The binder covers a largely hydrophobic surface of a PAS domain-containing protein from Denitrovibrio, made of several β-strands, neighboring loops and the two ends of the chain. It is a nanobody (VHH), numbered here sequentially along its chain.

Target sequence: MDDVCGAMVQMDLDGRIISWNQSAENILGFKEEEVLGINGVQNIFVNNVGDEDMLDVAKTGEVYYSFESYVRNSNGEMQPVALVTSPISDEEGTVTGVTILISNILLI

Starting nanobody: EVQLVESGGGLVQAGGSLRLFCAASGFTSDYLFIAWLRQAPGKRREWVALIQKDGKTKYADSVKDRFTISRDNAKNTVSLQMNSLKPEDTAIYFCARLDSLGRVLWGQGTQVTVSS

Computed backbone of the complex, before any changes:
């Protein structure tokens, strides 16, 4: 387990959580077993509405930066964060999901 | 070991200008963005400007059109040009780097004081 990494979450293109590292647990309070398979867009990344959806941008192969975003933590609170979303591609270059880096660097 | 070192701070009268510099040392170039943040006495730290690896820039509303972030890749430096300074801009200014593993590297800060 690598505690030197920042908070990183992976989701498929339907928004289901497929990985949740220790730093994500530390920052947001959910254990991995509590969130695997849960729809992250509906439950955690809930303020990402409108035209600039992180999943829609990832489908184009681009990195998405959101610097005044909010995520829902285990206490039900909306927590301010910076998000950097990178596409995950299969062997043929087709986007299949996203890696989301979650940071409080800009708001603490 | 990589370090960020800020410079260029000082005392300036309102309406004046300063240019801050952030120099990086070390061997890593794998970052997502480099940002300037600031912290005034008794207040929380707030972001000011950032530059993404691809060169795109973003600014906090309070400094938009007055501050310009730029990068010199040959010198491994990022600078912040601050124009039309106001007393409200008085703060310690920090340079920070977010890498692709989510790790944050901070500088030690440089004081900017804007007198009225």
């Amino acid at each position: 387990m690598d505690d030197v990494c920042g908070a990183m979450v992976q989701m498929d293109l339907d928004g289901r959580i497929i990985s949740w590292n220790q730093s994500a647990e530390n920052i947001l309070g959910f254990k991995e077993e509590e969130v695997l398979g849960i729809n992250g867009v509906q439950n955690i990344f809930v303020n990402n509405v409108g035209d600039e959806d992180m999943l829609d941008v990832a489908k184009t192969g681009e990195v998405y930066y959101s610097f005044e975003s909010y995520v829902r933590n285990s206490n039900g609170e909306m927590q301010p964060v910076a998000l950097v979303t990178s596409p995950i591609s299969d062997e043929e270059g087709t986007v299949t999901g996203v890696t989301i880096l979650i940071s409080n660097i800009l708001l603490i | 070991e990589v370090q960020l070192v800020e410079s260029g701070g000082g005392l300036v009268q309102a309406g004046g200008s300063l240019r801050l510099f952030c120099a990086a040392s070390g061997f890593t170039s794998d970052y997502l963005f480099i940002a300037w943040l600031r912290q005034a006495p008794g207040k929380r730290r707030e972001w000011v400007a950032l530059i993404q690896k691809d060169g795109k820039t973003k600014y906090a509303d309070s400094v938009k059109d007055r501050f310009t972030i730029s990068r010199d890749n040959a010198k491994n430096t990022v600078s912040l040009q601050m124009n039309s300074l106001k007393p409200e801009d008085t703060a310690i200014y920090f340079c920070a780097r977010l890498d692709s593993l989510g790790r944050v590297l901070w500088g030690q800060g440089t004081q900017v004081t804007v007198s009225s």

At the start, the binder's CDR1 and CDR2 meet target Y65, F67 and V84, while CDR3 reaches target V4, G6, L101 and I105. Framework side chains cover target I105, L106 and I108. All structures and changes in binding described here are computed predictions, and none is measured. Each variant is made from, and compared with, the reference, which is the leading design at that point.

## Variant 1: L32V

L32V in CDR1 underperforms the starting design in silico. Binder L32 rests against target V84 and makes a backbone hydrogen bond to target Y65. Valine is shorter and branches next to the backbone, so it may reach V84 poorly, although the variant cannot be placed reliably enough to tell.

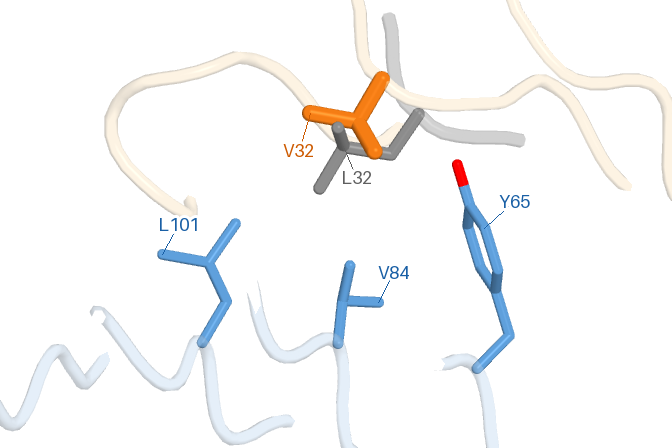
L32V near target Y65, V84 and L101, with the old side chain in gray, the new one in orange and target residues in blue. The close-ups each come from a single predicted structure, whose polar contacts are dashed; a bond that most other predictions lack is treated as absent in the text.

## Variant 2: L98Q/V104L

L98Q/V104L is strongly disfavored by the calculation. In the reference, these CDR3 side chains make hydrophobic contacts, L98 with target L101 and V104 with target I105. One becomes polar and the other larger, and with no dependable model of the complex, either could be responsible.

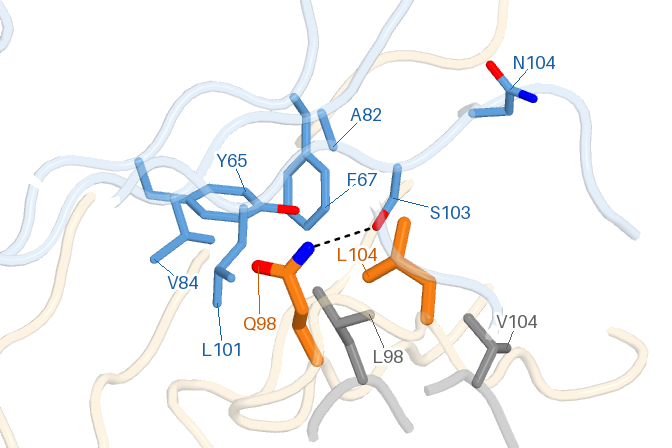
L98Q/V104L with target V84, L101 and S103.

## Variant 3: F33T/A96I

With F33T/A96I, predicted affinity is much lower. Binder F33 in CDR1 spans target F67 and L106, and A96 in CDR3 sits against target I105. Threonine gives up a broad aromatic surface, while isoleucine may crowd a space that fits a methyl group. The binding arrangement is uncertain, so both explanations are tentative.

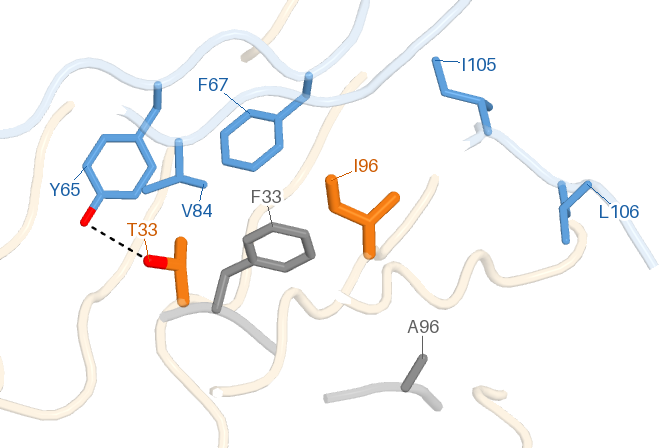
F33T/A96I with target F67, I105 and L106.

## Variant 4: G102L

G102L comes out far behind in the prediction. This CDR3 glycine only grazes target G6 and L101, but it directly follows binder L101, whose backbone hydrogen-bonds to that of target G6. No reliable complex emerges. The loop may need glycine's flexibility, or lack room for leucine.

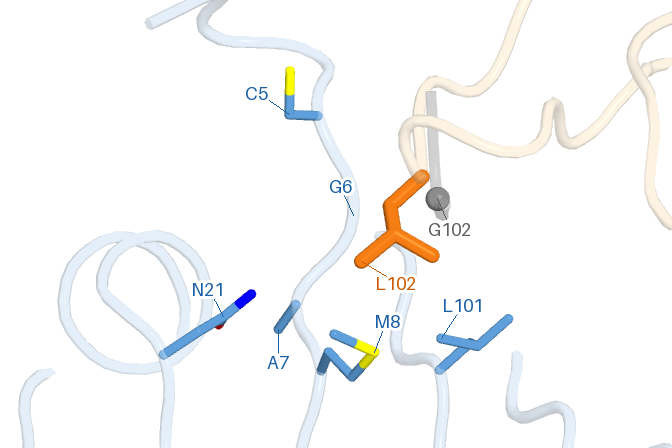
G102L with target C5, G6, M8 and L101.

## Variant 5: L32M/S100E

L32M/S100E outperforms the starting design by a wide margin in silico. Binder M32 keeps the backbone hydrogen bond to target Y65 and the contact with V84, and also reaches target V63, as suits a long, flexible hydrophobic side chain. In CDR3, S100 brushes target M8 and L101, and E100 brushes only the latter. Binder R45 and L98 lose their packing against target I108 and L101, respectively. The gain cannot be divided between the mutations, and both enter the new reference.

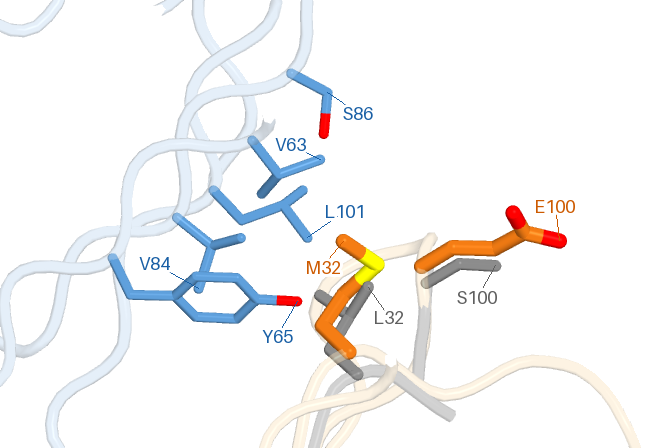
L32M/S100E with target V63, Y65, V84 and L101.

## Variant 6: R97N/V104L

R97N/V104L is computed to be unfavorable. Binder position 97 in CDR3 has no persistent target contact with either side chain, and L104 meets target I105 as valine does. The framework gains contacts with target I105 and I108, but binder M32 leaves target V63 and binder F33 leaves target L106. The weaker CDR1 packing may outweigh those gains.

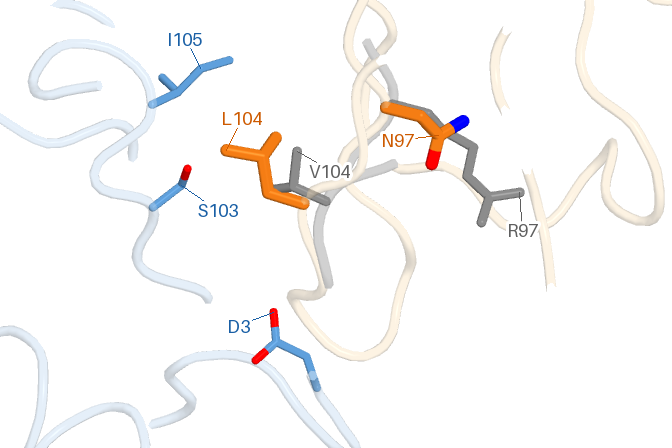
R97N/V104L with target D3, S103 and I105.

## Variant 7: F33L/V104I

Predicted affinity drops sharply with F33L/V104I, and the nanobody settles in a different position. Binder F33 bridges target F67, V84, I105 and L106, whereas L33 lies along target Y65, S66 and F67. Binder residue 104 moves from target I105 to F67, A82 and S103, and binder M32 loses its hold on target V63, Y65 and V84. The phenyl ring may help fix the binder's orientation, though neither mutation is tested alone.

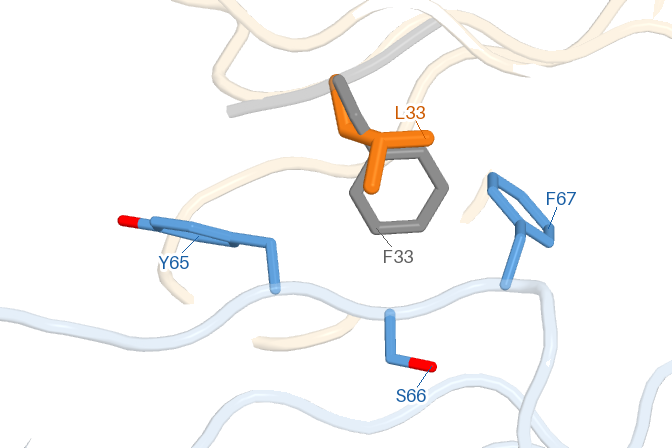
F33L with target Y65, S66 and F67, the old binder superimposed on the new pose.

## Variant 8: M32D/K58Y

M32D/K58Y underperforms badly in silico. Aspartate puts a charge where binder M32 meets target V63 and V84, which would be costly to bury. In CDR2, tyrosine replaces a lysine that lies against target F67. The complex is too uncertain to show what either new side chain does.

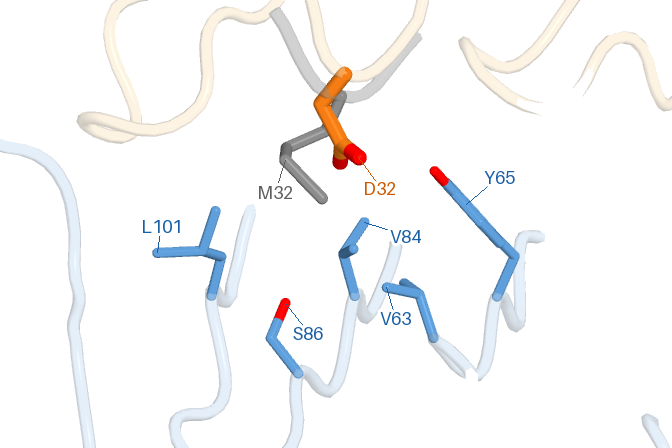
M32D near target V63, Y65 and V84, the variant superimposed on the earlier design's pose.

## Variant 9: L98Y

The calculation heavily disfavors L98Y. In this reference, binder L98 makes only light contact with target V84, L101 and S103, yet that need not mean there is spare room. A rigid phenolic ring may not fit against these strands, though no trustworthy placement is available to check this.

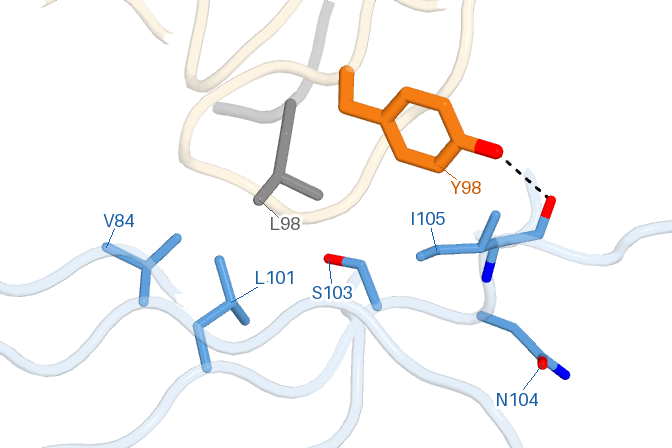
L98Y with target V84, L101 and S103.

## Variant 10: L50F/K53R

L50F/K53R, both in CDR2, comes out behind in the prediction. Binder F50 keeps leucine's contact with target F67 and adds E68, while R53 loses lysine's faint contact with target Y65. The nanobody repositions, bringing its A35 and L37 onto target F67 and pulling its M32 off target V63, Y65 and V84. The new contacts apparently do not make up for the old.

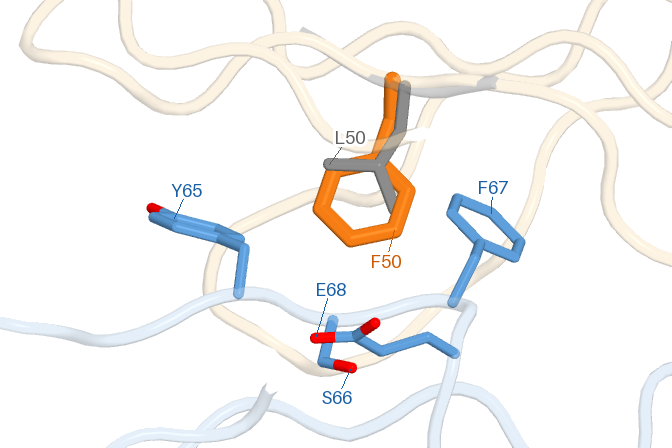
L50F with target Y65, F67 and E68, the old binder superimposed on the new pose.

## Variant 11: V104T

V104T is computed to be favorable. Threonine has nearly the shape of valine and keeps the contact with target I105, while binder L98 gains packing against target S103. A hydroxyl may suit a partly exposed position better than a methyl, though no new hydrogen bond to the target appears. T104 is carried forward.

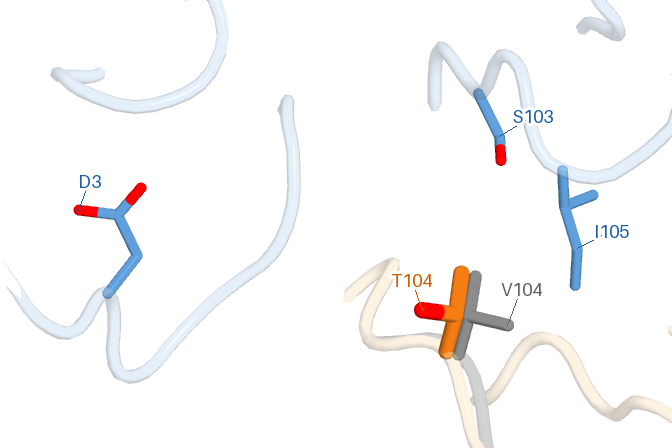
V104T with target D3, S103 and I105.

## Variant 12: Q52R/R97A

With Q52R/R97A, predicted affinity is higher. Binder R52 in CDR2 lies against target Y65 and F67, as glutamine does, and its guanidinium group could add cation–π attraction. Binder position 97 only skims target I105 before and after. Binder M32 loses packing against target V63 and Y65, and binder K58 leaves target F67, so the contacts alone do not explain the gain. Both mutations join the reference.

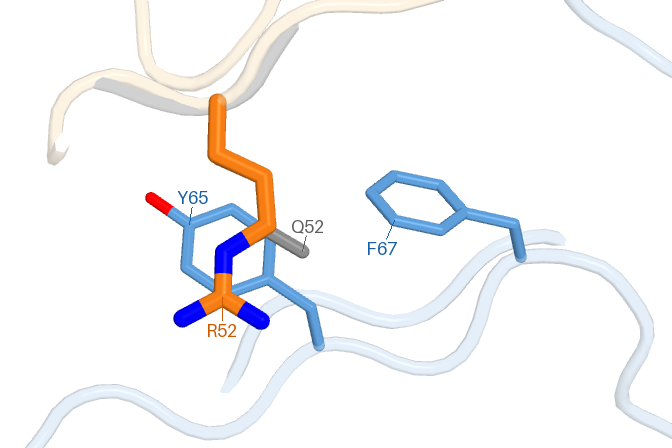
Q52R with target Y65 and F67.

## Variant 13: K53Y

K53Y is computed to be highly unfavorable. Lysine and tyrosine at this CDR2 position both make only marginal contact with target Y65, and the contacts offer no explanation for so large a loss.

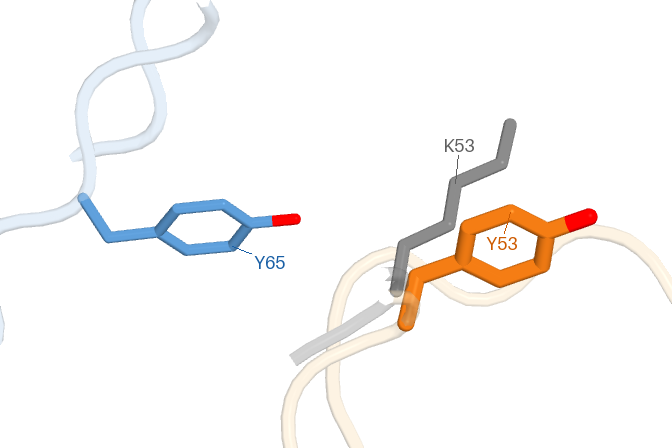
K53Y with target Y65.

## Variant 14: M32L/R52D

M32L/R52D falls far behind in the prediction. Binder L32 meets target L101 in place of methionine's contacts with Y65 and V84. Binder D52 keeps target Y65 but loses F67, and binder F33 comes away from target I105 and L106. A short carboxylate is probably a poor partner for aromatic faces, but the two mutations are not separated here.

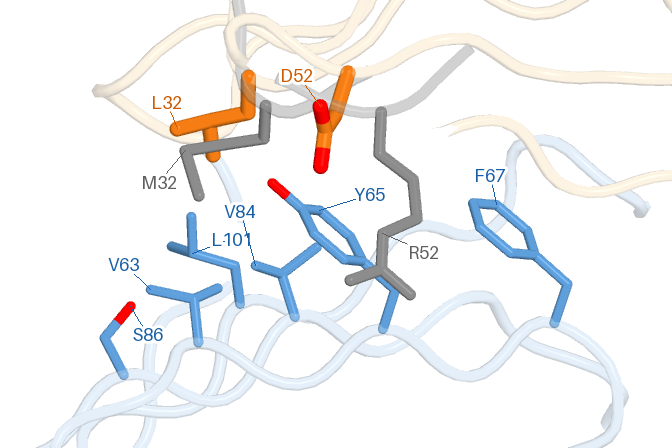
M32L/R52D with target Y65, F67, V84 and L101.

## Variant 15: L50F

L50F on its own is disfavored by the calculation. Both side chains contact target F67, but with the larger one, binder F33 and L37 leave target L106 and pick up target A82 and I105, respectively. The ring seems to disturb neighboring packing, consistent with the result for L50F/K53R.

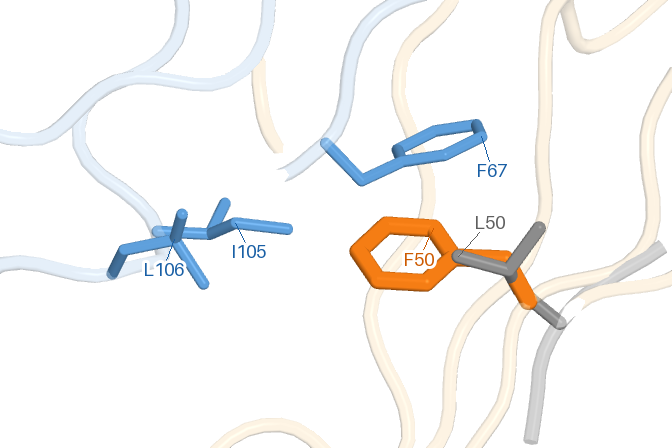
L50F with target F67, I105 and L106.

## Variant 16: M32L/E100S

M32L/E100S, which restores two starting residues, underperforms in silico. Binder L32 retains the contacts with target Y65 and V84, and S100 stays as peripheral to target M8 and L101 as glutamate is. The losses lie nearby, where binder L98 releases target L101 and binder L101 releases target C5. This supports keeping M32 and E100 together without showing which matters more.

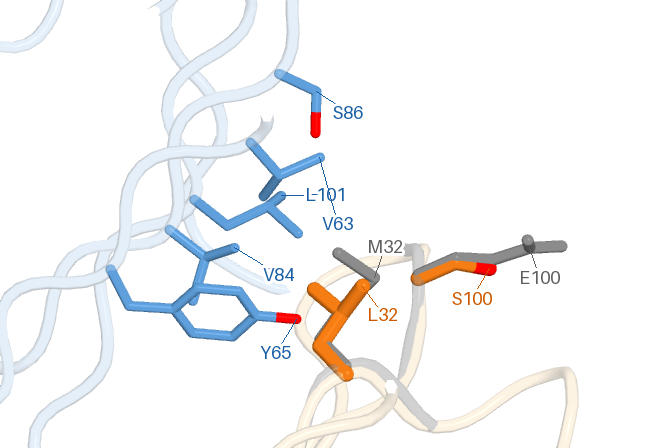
M32L/E100S with target Y65, V84 and L101.

## Variant 17: L101I

L101I in CDR3 leaves predicted affinity about the same. Isoleucine preserves the contact with target C5 and the backbone hydrogen bond to target G6, and also reaches target M8. A main-chain bond can plausibly tolerate either isomer. The reference keeps leucine.

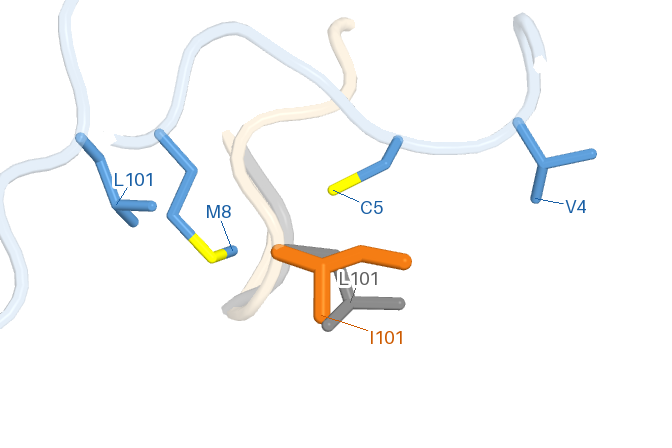
Binder L101I with target V4, C5 and M8.

## Variant 18: R52F

Predicted affinity is far lower with R52F. Binder R52 covers target Y65 and F67, but phenylalanine reaches only Y65. The hydrogen bond from binder M32 to target Y65 disappears, as do the contacts of binder F33 and L37 with target L106, despite gains at target A82, I105 and I108. Spanning both rings may take a flexible side chain with enough reach, such as glutamine or arginine.

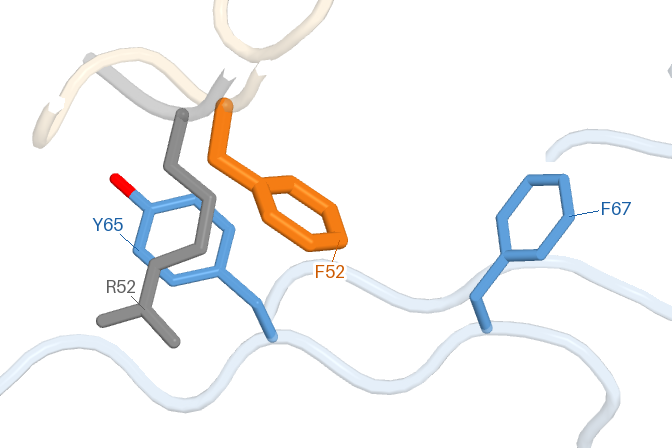
R52F with target Y65 and F67.

## Variant 19: A96P/E100D

The calculation disfavors A96P/E100D. Binder P96 still meets target I105, and D100, like glutamate, only brushes target M8 and L101. Binder R45 gains packing against target I108, but binder L98 and L101 lose target L101 and C5, respectively. Proline's constrained backbone or the shorter acid could be altering how CDR3 sits.

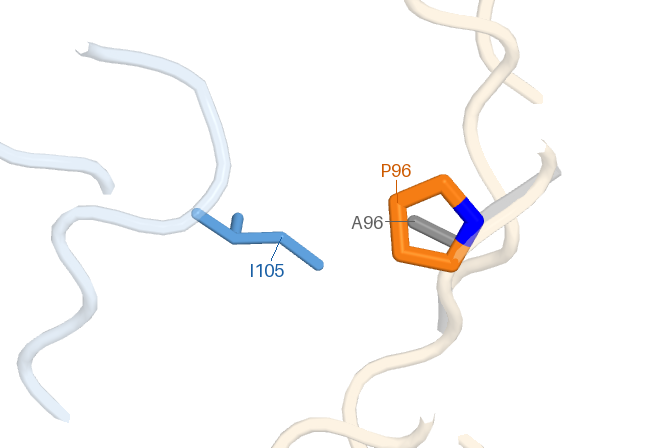
A96P with target I105.

## The final design

The best design overall is variant 12, which carries L32M/Q52R/R97A/S100E/V104T. Its predicted affinity is much higher than that of the start, and its interface is modelled with confidence.

Final nanobody: EVQLVESGGGLVQAGGSLRLFCAASGFTSDYMFIAWLRQAPGKRREWVALIRKDGKTKYADSVKDRFTISRDNAKNTVSLQMNSLKPEDTAIYFCAALDELGRTLWGQGTQVTVSS

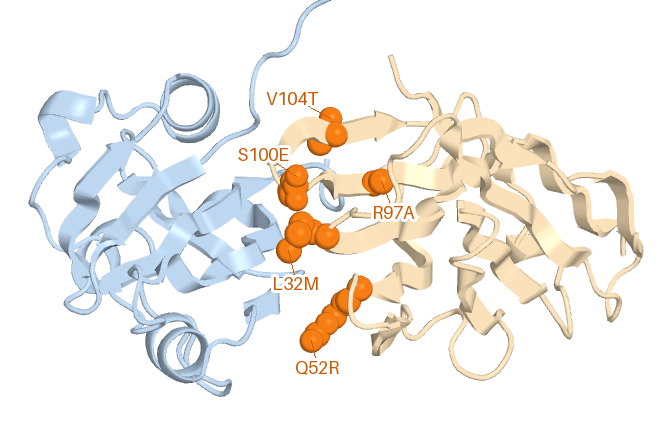
The final complex, with the target in pale blue, the binder in pale orange and side chains that differ from the start as orange spheres.

## What this target wants

The predictions favor close coverage of the target's aromatic pair, Y65 and F67, and the hydrophobic surface beside it. Binder F33 is central, spreading its ring across target F67, V84, I105 and L106. Binder M32 supplies a flexible hydrophobic side chain at target V84 and a backbone hydrogen bond to Y65. In CDR2, leucine at 50 suits target F67, and arginine at 52, introduced together with A97, spans both rings.

In CDR3, the favored pattern is a small A96 and a compact, polar T104 at target I105, with L98 against target L101 and S103. Leucine or isoleucine at binder 101 keeps the backbone bond to target G6, and binder R103 covers target V4 and C5. E100 is favored in combination with M32. The framework completes the interface, with binder L37 and W47 at target L106, W106 at target I105, and hydrogen bonds from W47 to target E68 and from R45 to the backbone of target I108.

The calculations argue against aromatic replacements at binder 50, 52, 53 and 98, valine at 32 and leucine in place of G102. Smaller residues at 33 and aspartate at 32 or 52 also look unfavorable, though they appear only in double mutants. Even lightly contacting positions can be sensitive, and new contacts tend not to pay when they pull the binder's M32 from target Y65 or its F33 from target L106.